Side-chain swaps in a minibinder against toxin HigB-1

The chosen site on the bacterial toxin HigB-1 posed a problem of mixed chemistry. Its helical surface placed arginines, which are charged, flexible and costly to strip of water, beside nonpolar side chains, tyrosines and an aspartate. An 89-residue minibinder had to accommodate them all on one face. All structures and binding effects reported here were computed, and none was measured.

Target sequence: MIGSFKEGETGSLCRFYQYDELSGDIPMMITRQLRRKLSILAAASSERSLFQPRSNNYERLSGVLEGWSSIRINIQWRLIFRWREGVAYDVYLDPHKY

Starting binder: MTAAQRRFREVVERELALIRELGIDYEAEYDSLESVDVRVTYAGVSRWLGFMELDEDDEPSFVPGASATGEKAPSMSAAARKFKARVEQ

In the starting model, binder E29, D31, D37 and E53 formed salt bridges with target R32 or R36, while W48, F51 and V63 lay against the same helical stretch. Each variant was built from the best design so far, called the parent, and compared with it. All swaps were in the binder.

The first variant changed E to D at position 71, a loop residue with no steady target contact. Predicted binding improved, and this became the parent. D71 was also out of steady contact, so the interface did not explain the gain.

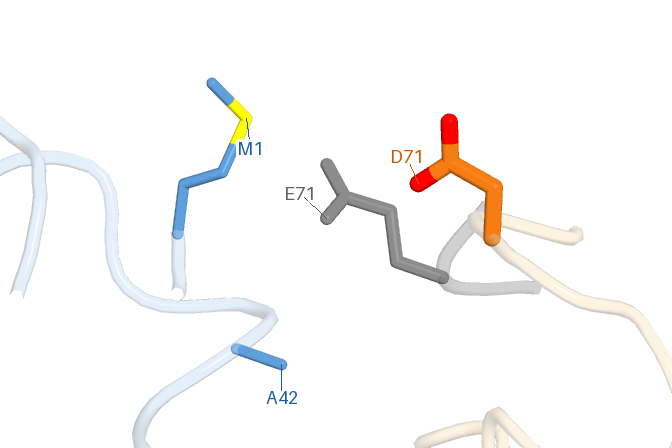
E to D at position 71 near target M1 and A42, with the old side chain gray, the new one orange and target residues blue. Here and below, any dashes link polar atoms that lie close in one sampled model; the text goes by what most predictions agree on, which may be fewer bonds.

The next variant combined P to A at position 64 with R to E at position 81. The backbone of P64, in the fourth strand, hydrogen-bonded to target S39, while helical R81 lay off the interface. The swaps gave a stronger predicted binder, and both were kept. A64 preserved the backbone bond, and E81 made no contact. A more negative binder may have suited the arginine-rich site, but neither swap was tested alone.

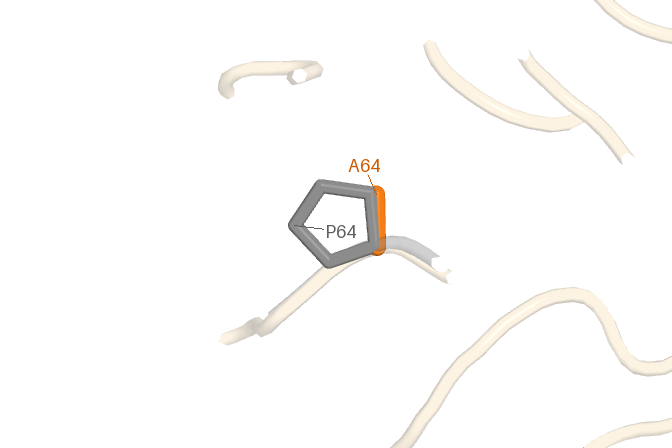
P to A at position 64, with no target residue close enough to draw.

Y to M at position 30 was then joined by D to E at position 71 and A to G at position 79. Of the old residues, only Y30 reached the target, grazing R32. This binder was predicted to be looser than the parent. None of the new residues made steady contact. Binder K72 gained a hydrogen bond to the backbone of target A43, and binder E56 left target Q52. Undoing the earlier gain at position 71 was a plausible but unproven cause.

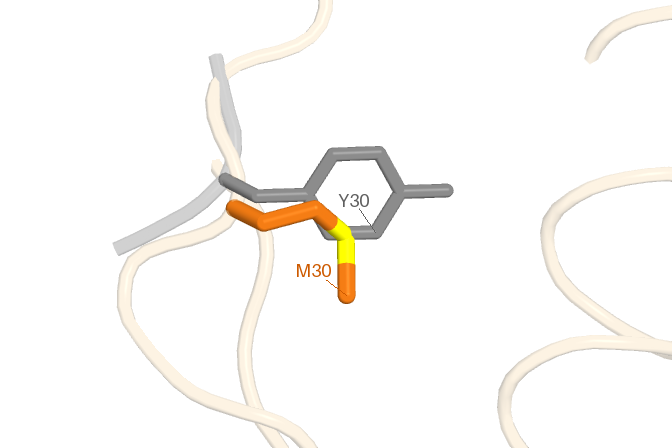
Y to M at position 30, with no target residue within drawing range.

Another variant changed E to F at position 29, E to L at position 53 and A to E at position 64. E29 had held target R32 through a salt bridge, packing and a backbone hydrogen bond. E53 had paired with target R36, and A64 had bonded to target S39. Applied to the parent, the set strongly disfavored modelled binding. No reliable pose emerged. Replacing acids with nonpolar groups probably left the arginines poorly compensated, although E64 may have contributed.

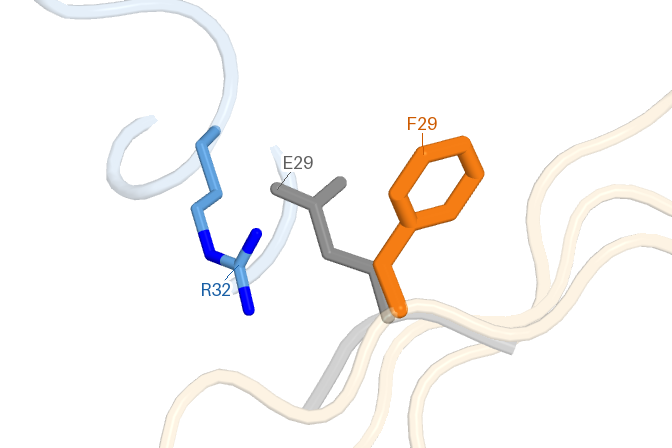
E to F at position 29 beside target R32, with the variant laid onto the parent's pose.

E to Q at position 29 came next, with S to Y at position 35 and K to V at position 72. E29 had engaged target R32, binder S35 had hydrogen-bonded to target R36, and K72 had rested on target A43. The combination was predicted to be highly unfavorable for binding. Q29 only brushed R32, Y35 bonded to and packed against R36, and V72 lost contact. Binder D31 gained a salt bridge to R36, but E53 lost its own and D37 stopped packing on R32. Lost charge and added bulk may both have disturbed the network around the arginines.

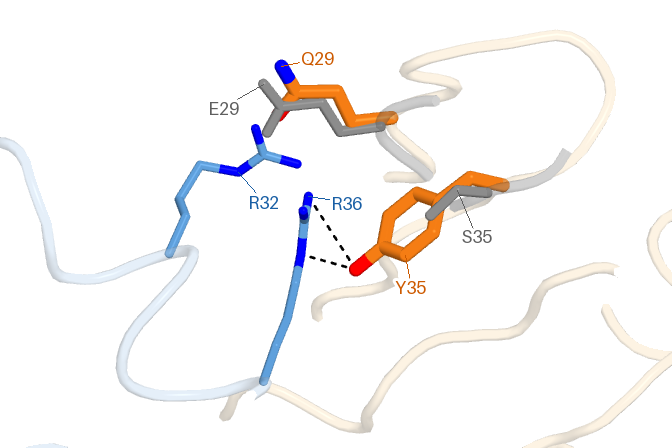
S to Y at position 35 and E to Q at position 29, with target R32 and R36.

The following variant carried D to S at position 37, W to Y at position 48, E to V at position 53 and S to P at position 67. D37 had bridged target R32 and R36, and E53 had paired with R36. W48 had covered target R35, R36 and S39, and S67 had lain against target Y19 and D20. Computed binding was severely impaired. The model could not place the binder with confidence. The loss of acids was a likely factor, but could not be separated from the smaller ring or the rigid proline.

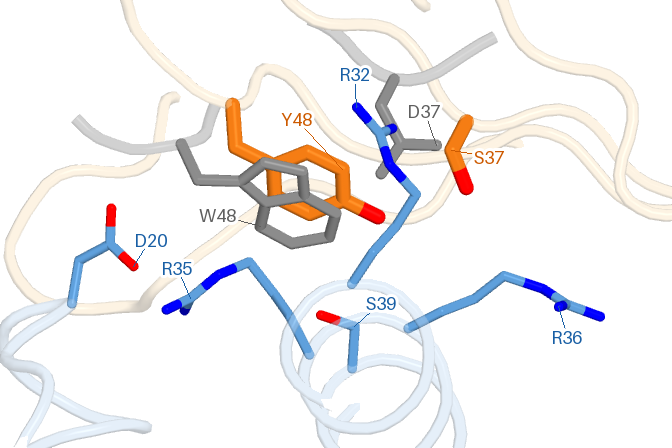
W to Y at position 48 and D to S at position 37, with target D20, R32, R35, R36 and S39.

S to T at position 35, D to N at position 37 and A to F at position 64 were tried together. The old residues had contacted target R36, both R32 and R36, and S39, respectively. The result was a much weaker predicted binder. T35 and N37 made only glancing arginine contacts, binder E29 lost its backbone bond to R32, and W48 came off R36. F64 kept the backbone bond to S39 and added packing on target A42 and A43. Asparagine resembles aspartate in shape but is neutral, which suggested a need for charge that the extra packing could not offset.

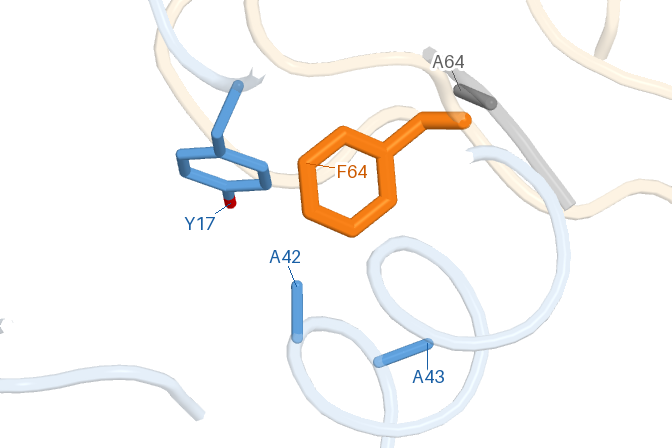
A to F at position 64, with target Y17, A42 and A43.

A to G at position 79 was next made alone, at a residue of the second helix that did not touch the target. The binder was predicted to be about on par with the parent, which was retained. G79 likewise made no contact. This swap was therefore unlikely to explain, by itself, the decline in the earlier variant that contained it.

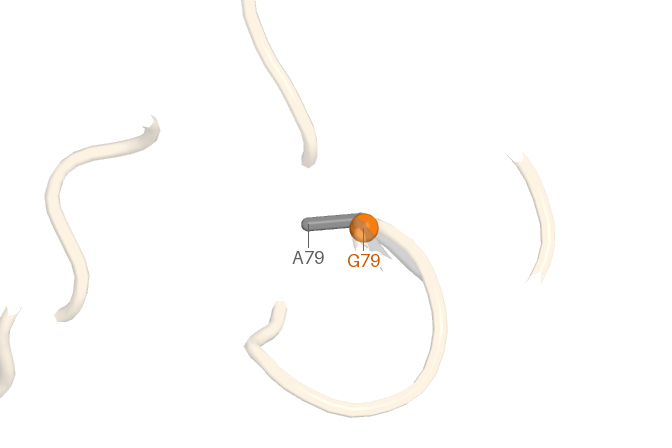
A to G at position 79, with no target residue near enough to show.

A further variant changed E to Q at position 29, W to F at position 48 and E to K at position 53. The glutamates had paired with target R32 and R36, respectively, and W48 had spanned target R35, R36 and S39. In the model, these swaps heavily disfavored binding. Q29 kept its packing and backbone bond to R32 but could not form the salt bridge. F48 made a backbone hydrogen bond to target D20 but packed only on R35. K53 made no steady contact, and binder E56 left target Q52. Poorer charge matching and reduced aromatic coverage were both plausible causes.

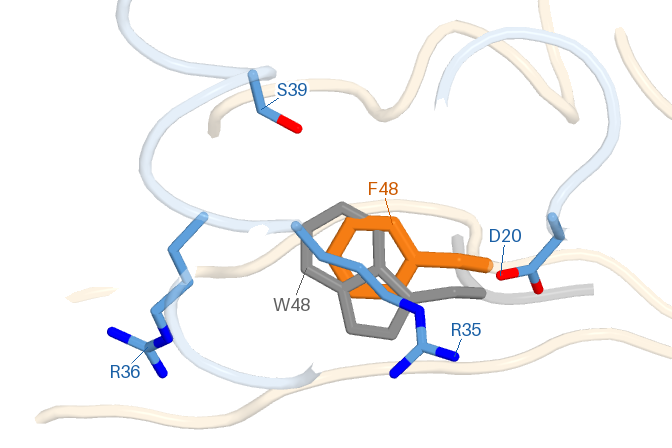
W to F at position 48, with target D20, R35, R36 and S39.

E to R at position 29 and Y to F at position 30 were combined with D to I at position 37 and F to Y at position 51. E29 and D37 had been salt-bridge partners of target R32, which Y30 had grazed. D37 had also paired with target R36, and F51 had packed on R36 and target I40. The set was computed to be very unfavorable for binding. No dependable pose was found. R32 probably suffered from losing acidic partners while facing a new positive charge.

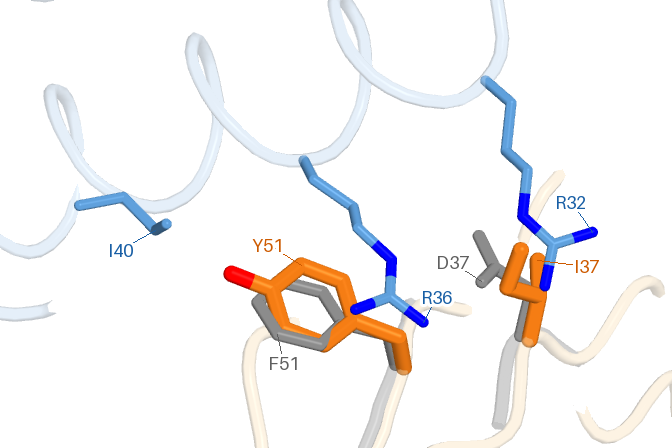
F to Y at position 51 and D to I at position 37, laid onto the parent's pose with target R32, R36 and I40.

Y to M at position 30 was revisited, with L to N at position 33 and A to P at position 43. Y30 had lightly touched target R32, while binder L33 and A43 sat in loops without steady contact. Binding was predicted to improve, and all three swaps were carried forward. None of the new residues engaged the target, so contacts offered no explanation. Asparagine and proline often suit turns and may have steadied the loops. M30 had now appeared in both a gain and a loss, leaving its own effect unresolved.

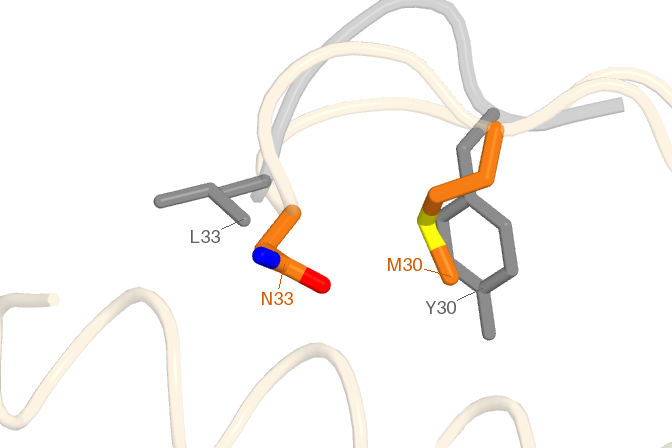
Y to M at position 30 and L to N at position 33, with no target residue close enough to draw.

The next variant changed I to V at position 24, D to G at position 58, V to L at position 63 and K to R at position 84. Only V63, in the fourth strand, had contacted the target, at S39. The swaps yielded a stronger predicted binder, which became the parent. L63 reached target I40 and A43 as well as S39, while the other new residues stayed off the interface. Binder S67 gained a backbone-to-backbone hydrogen bond with target Y17, and E53 lost its salt bridge to target R36. Better coverage of the nonpolar patch by leucine was the likeliest reason, though it was not isolated.

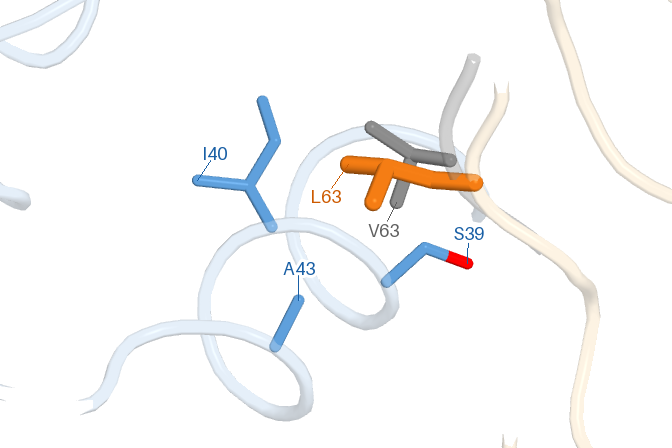
V to L at position 63, with target S39, I40 and A43.

S to G at position 67 altered the loop residue that bonded to the backbone of target Y17 and packed on target Y19 and D20. The binder was expected to be looser than the parent. G67 only skimmed target Y17, Q18 and Y19. Binder L63 lost contact with target A43, although E56 gained a hydrogen bond to target Q52. Glycine probably removed packing and left the loop too flexible to hold its backbone bond.

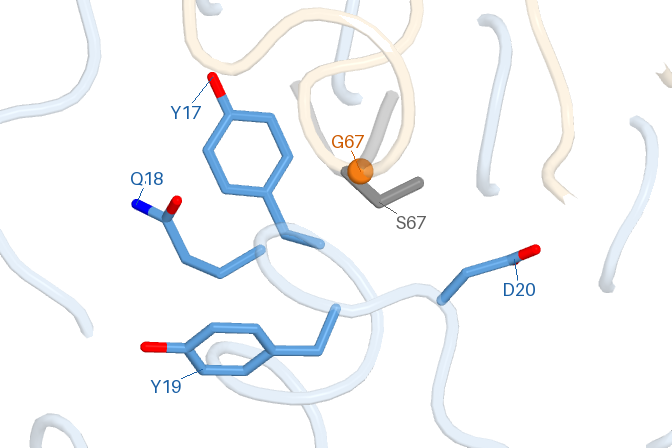
S to G at position 67, with target Y17, Q18, Y19 and D20.

D to E at position 37 was combined with F to S at position 51 and E to M at position 56. D37 had bridged target R32 and R36, F51 had covered target R36 and I40, and E56 had grazed target Q52. Applied to the parent, the swaps sharply disfavored predicted binding. The pose was too uncertain to assign contacts. Position 37 kept its charge, so the longer acid may have fitted poorly, or the loss of the ring at position 51 may have dominated.

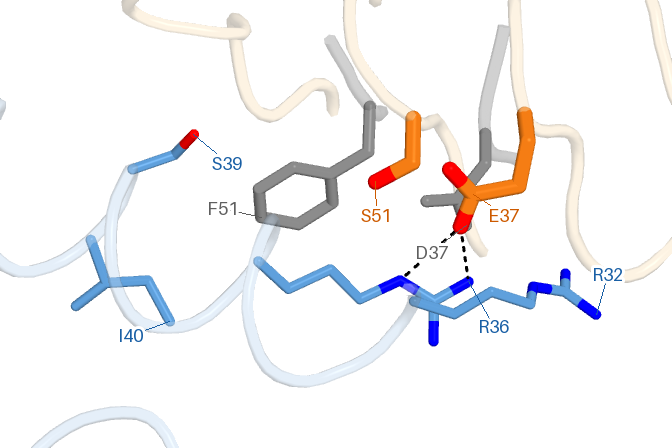
D to E at position 37 and F to S at position 51, with target R32, R36, S39 and I40.

Another variant carried E to Q at position 29, D to Y at position 37, E to L at position 56 and L to F at position 63. E29 and D37 had formed salt bridges with the target arginines, E56 had lightly met target Q52, and L63 had packed on target S39, I40 and A43. The set was predicted to be strongly unfavorable for binding. It produced no trustworthy pose. Removing acids opposite R32 was again a likely cause, and the effect of F63 could not be judged.

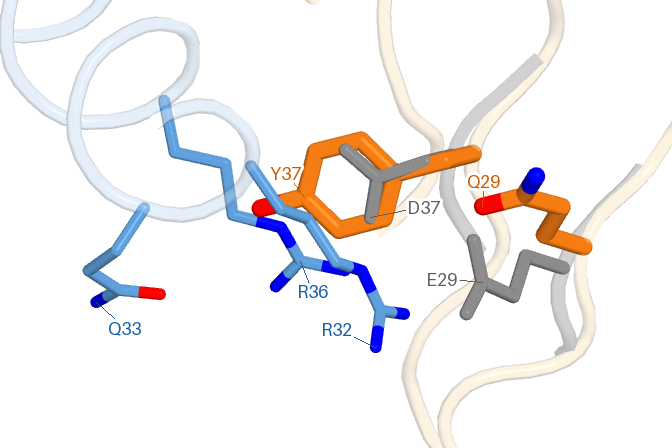
D to Y at position 37 and E to Q at position 29, laid onto the parent's pose with target R32, Q33 and R36.

D to T at position 37 changed only the second-strand residue that packed on target R32 and formed salt bridges with it and target R36. Modelled binding was greatly impaired. T37 made just a hydrogen bond to R36. Binder E29 stopped packing on R32, and L63 left target A43. Binder D31 and E53 gained salt bridges to R36, and E56 bonded to target Q52, without making up the loss. This suggested that the site needed a carboxylate placed between the arginines, and that nearby acids could not substitute.

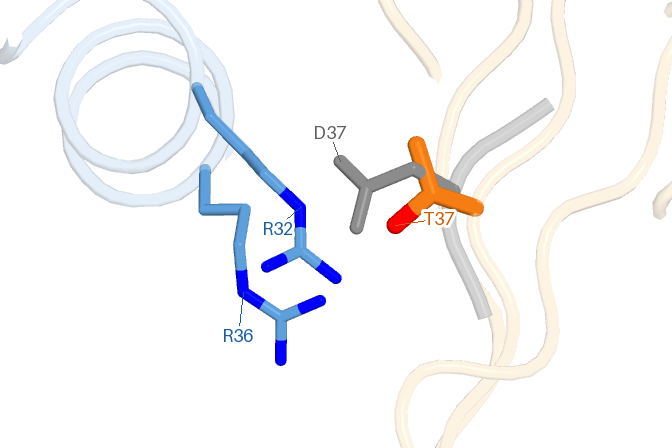
D to T at position 37, with target R32 and R36.

The best design was the variant that introduced L63. It also carried V24, M30, N33, P43, G58, A64, D71, E81 and R84. Its predicted binding was far better than that of the starting binder, and its interface was modelled with confidence.

Final binder: MTAAQRRFREVVERELALIRELGVDYEAEMDSNESVDVRVTYPGVSRWLGFMELDEDGEPSFLAGASATGDKAPSMSAAAEKFRARVEQ

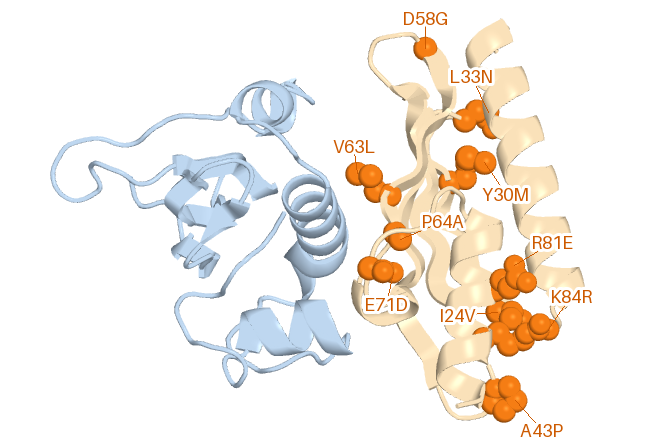
The final complex, with the target pale blue, the binder pale orange and side chains that differ from the start as orange spheres.

Overall, the predictions favored a binder that met target R32 and R36 with well-placed acids. The clearest case was aspartate at binder position 37, supported by E29, D31 and a small hydrogen-bonding serine at position 35. The salt bridge from E53 appeared dispensable. Around this core, the favored design placed large aromatics, W48 and F51, over target R35, R36 and I40, and leucine at position 63 against target S39, I40 and A43. Binder R39 paired with target D20 despite lying near target R35, but was never varied. Position 64 bonded to target S39 through its backbone, for which alanine sufficed, and serine at position 67 held the loop against target Y17, Y19 and D20.

The predictions argued against neutralizing position 37 or placing glycine at position 67. They also disfavored removing or reversing the charge at position 29 and shrinking the aromatics at positions 48 and 51, although those changes were seen only in combination with other swaps.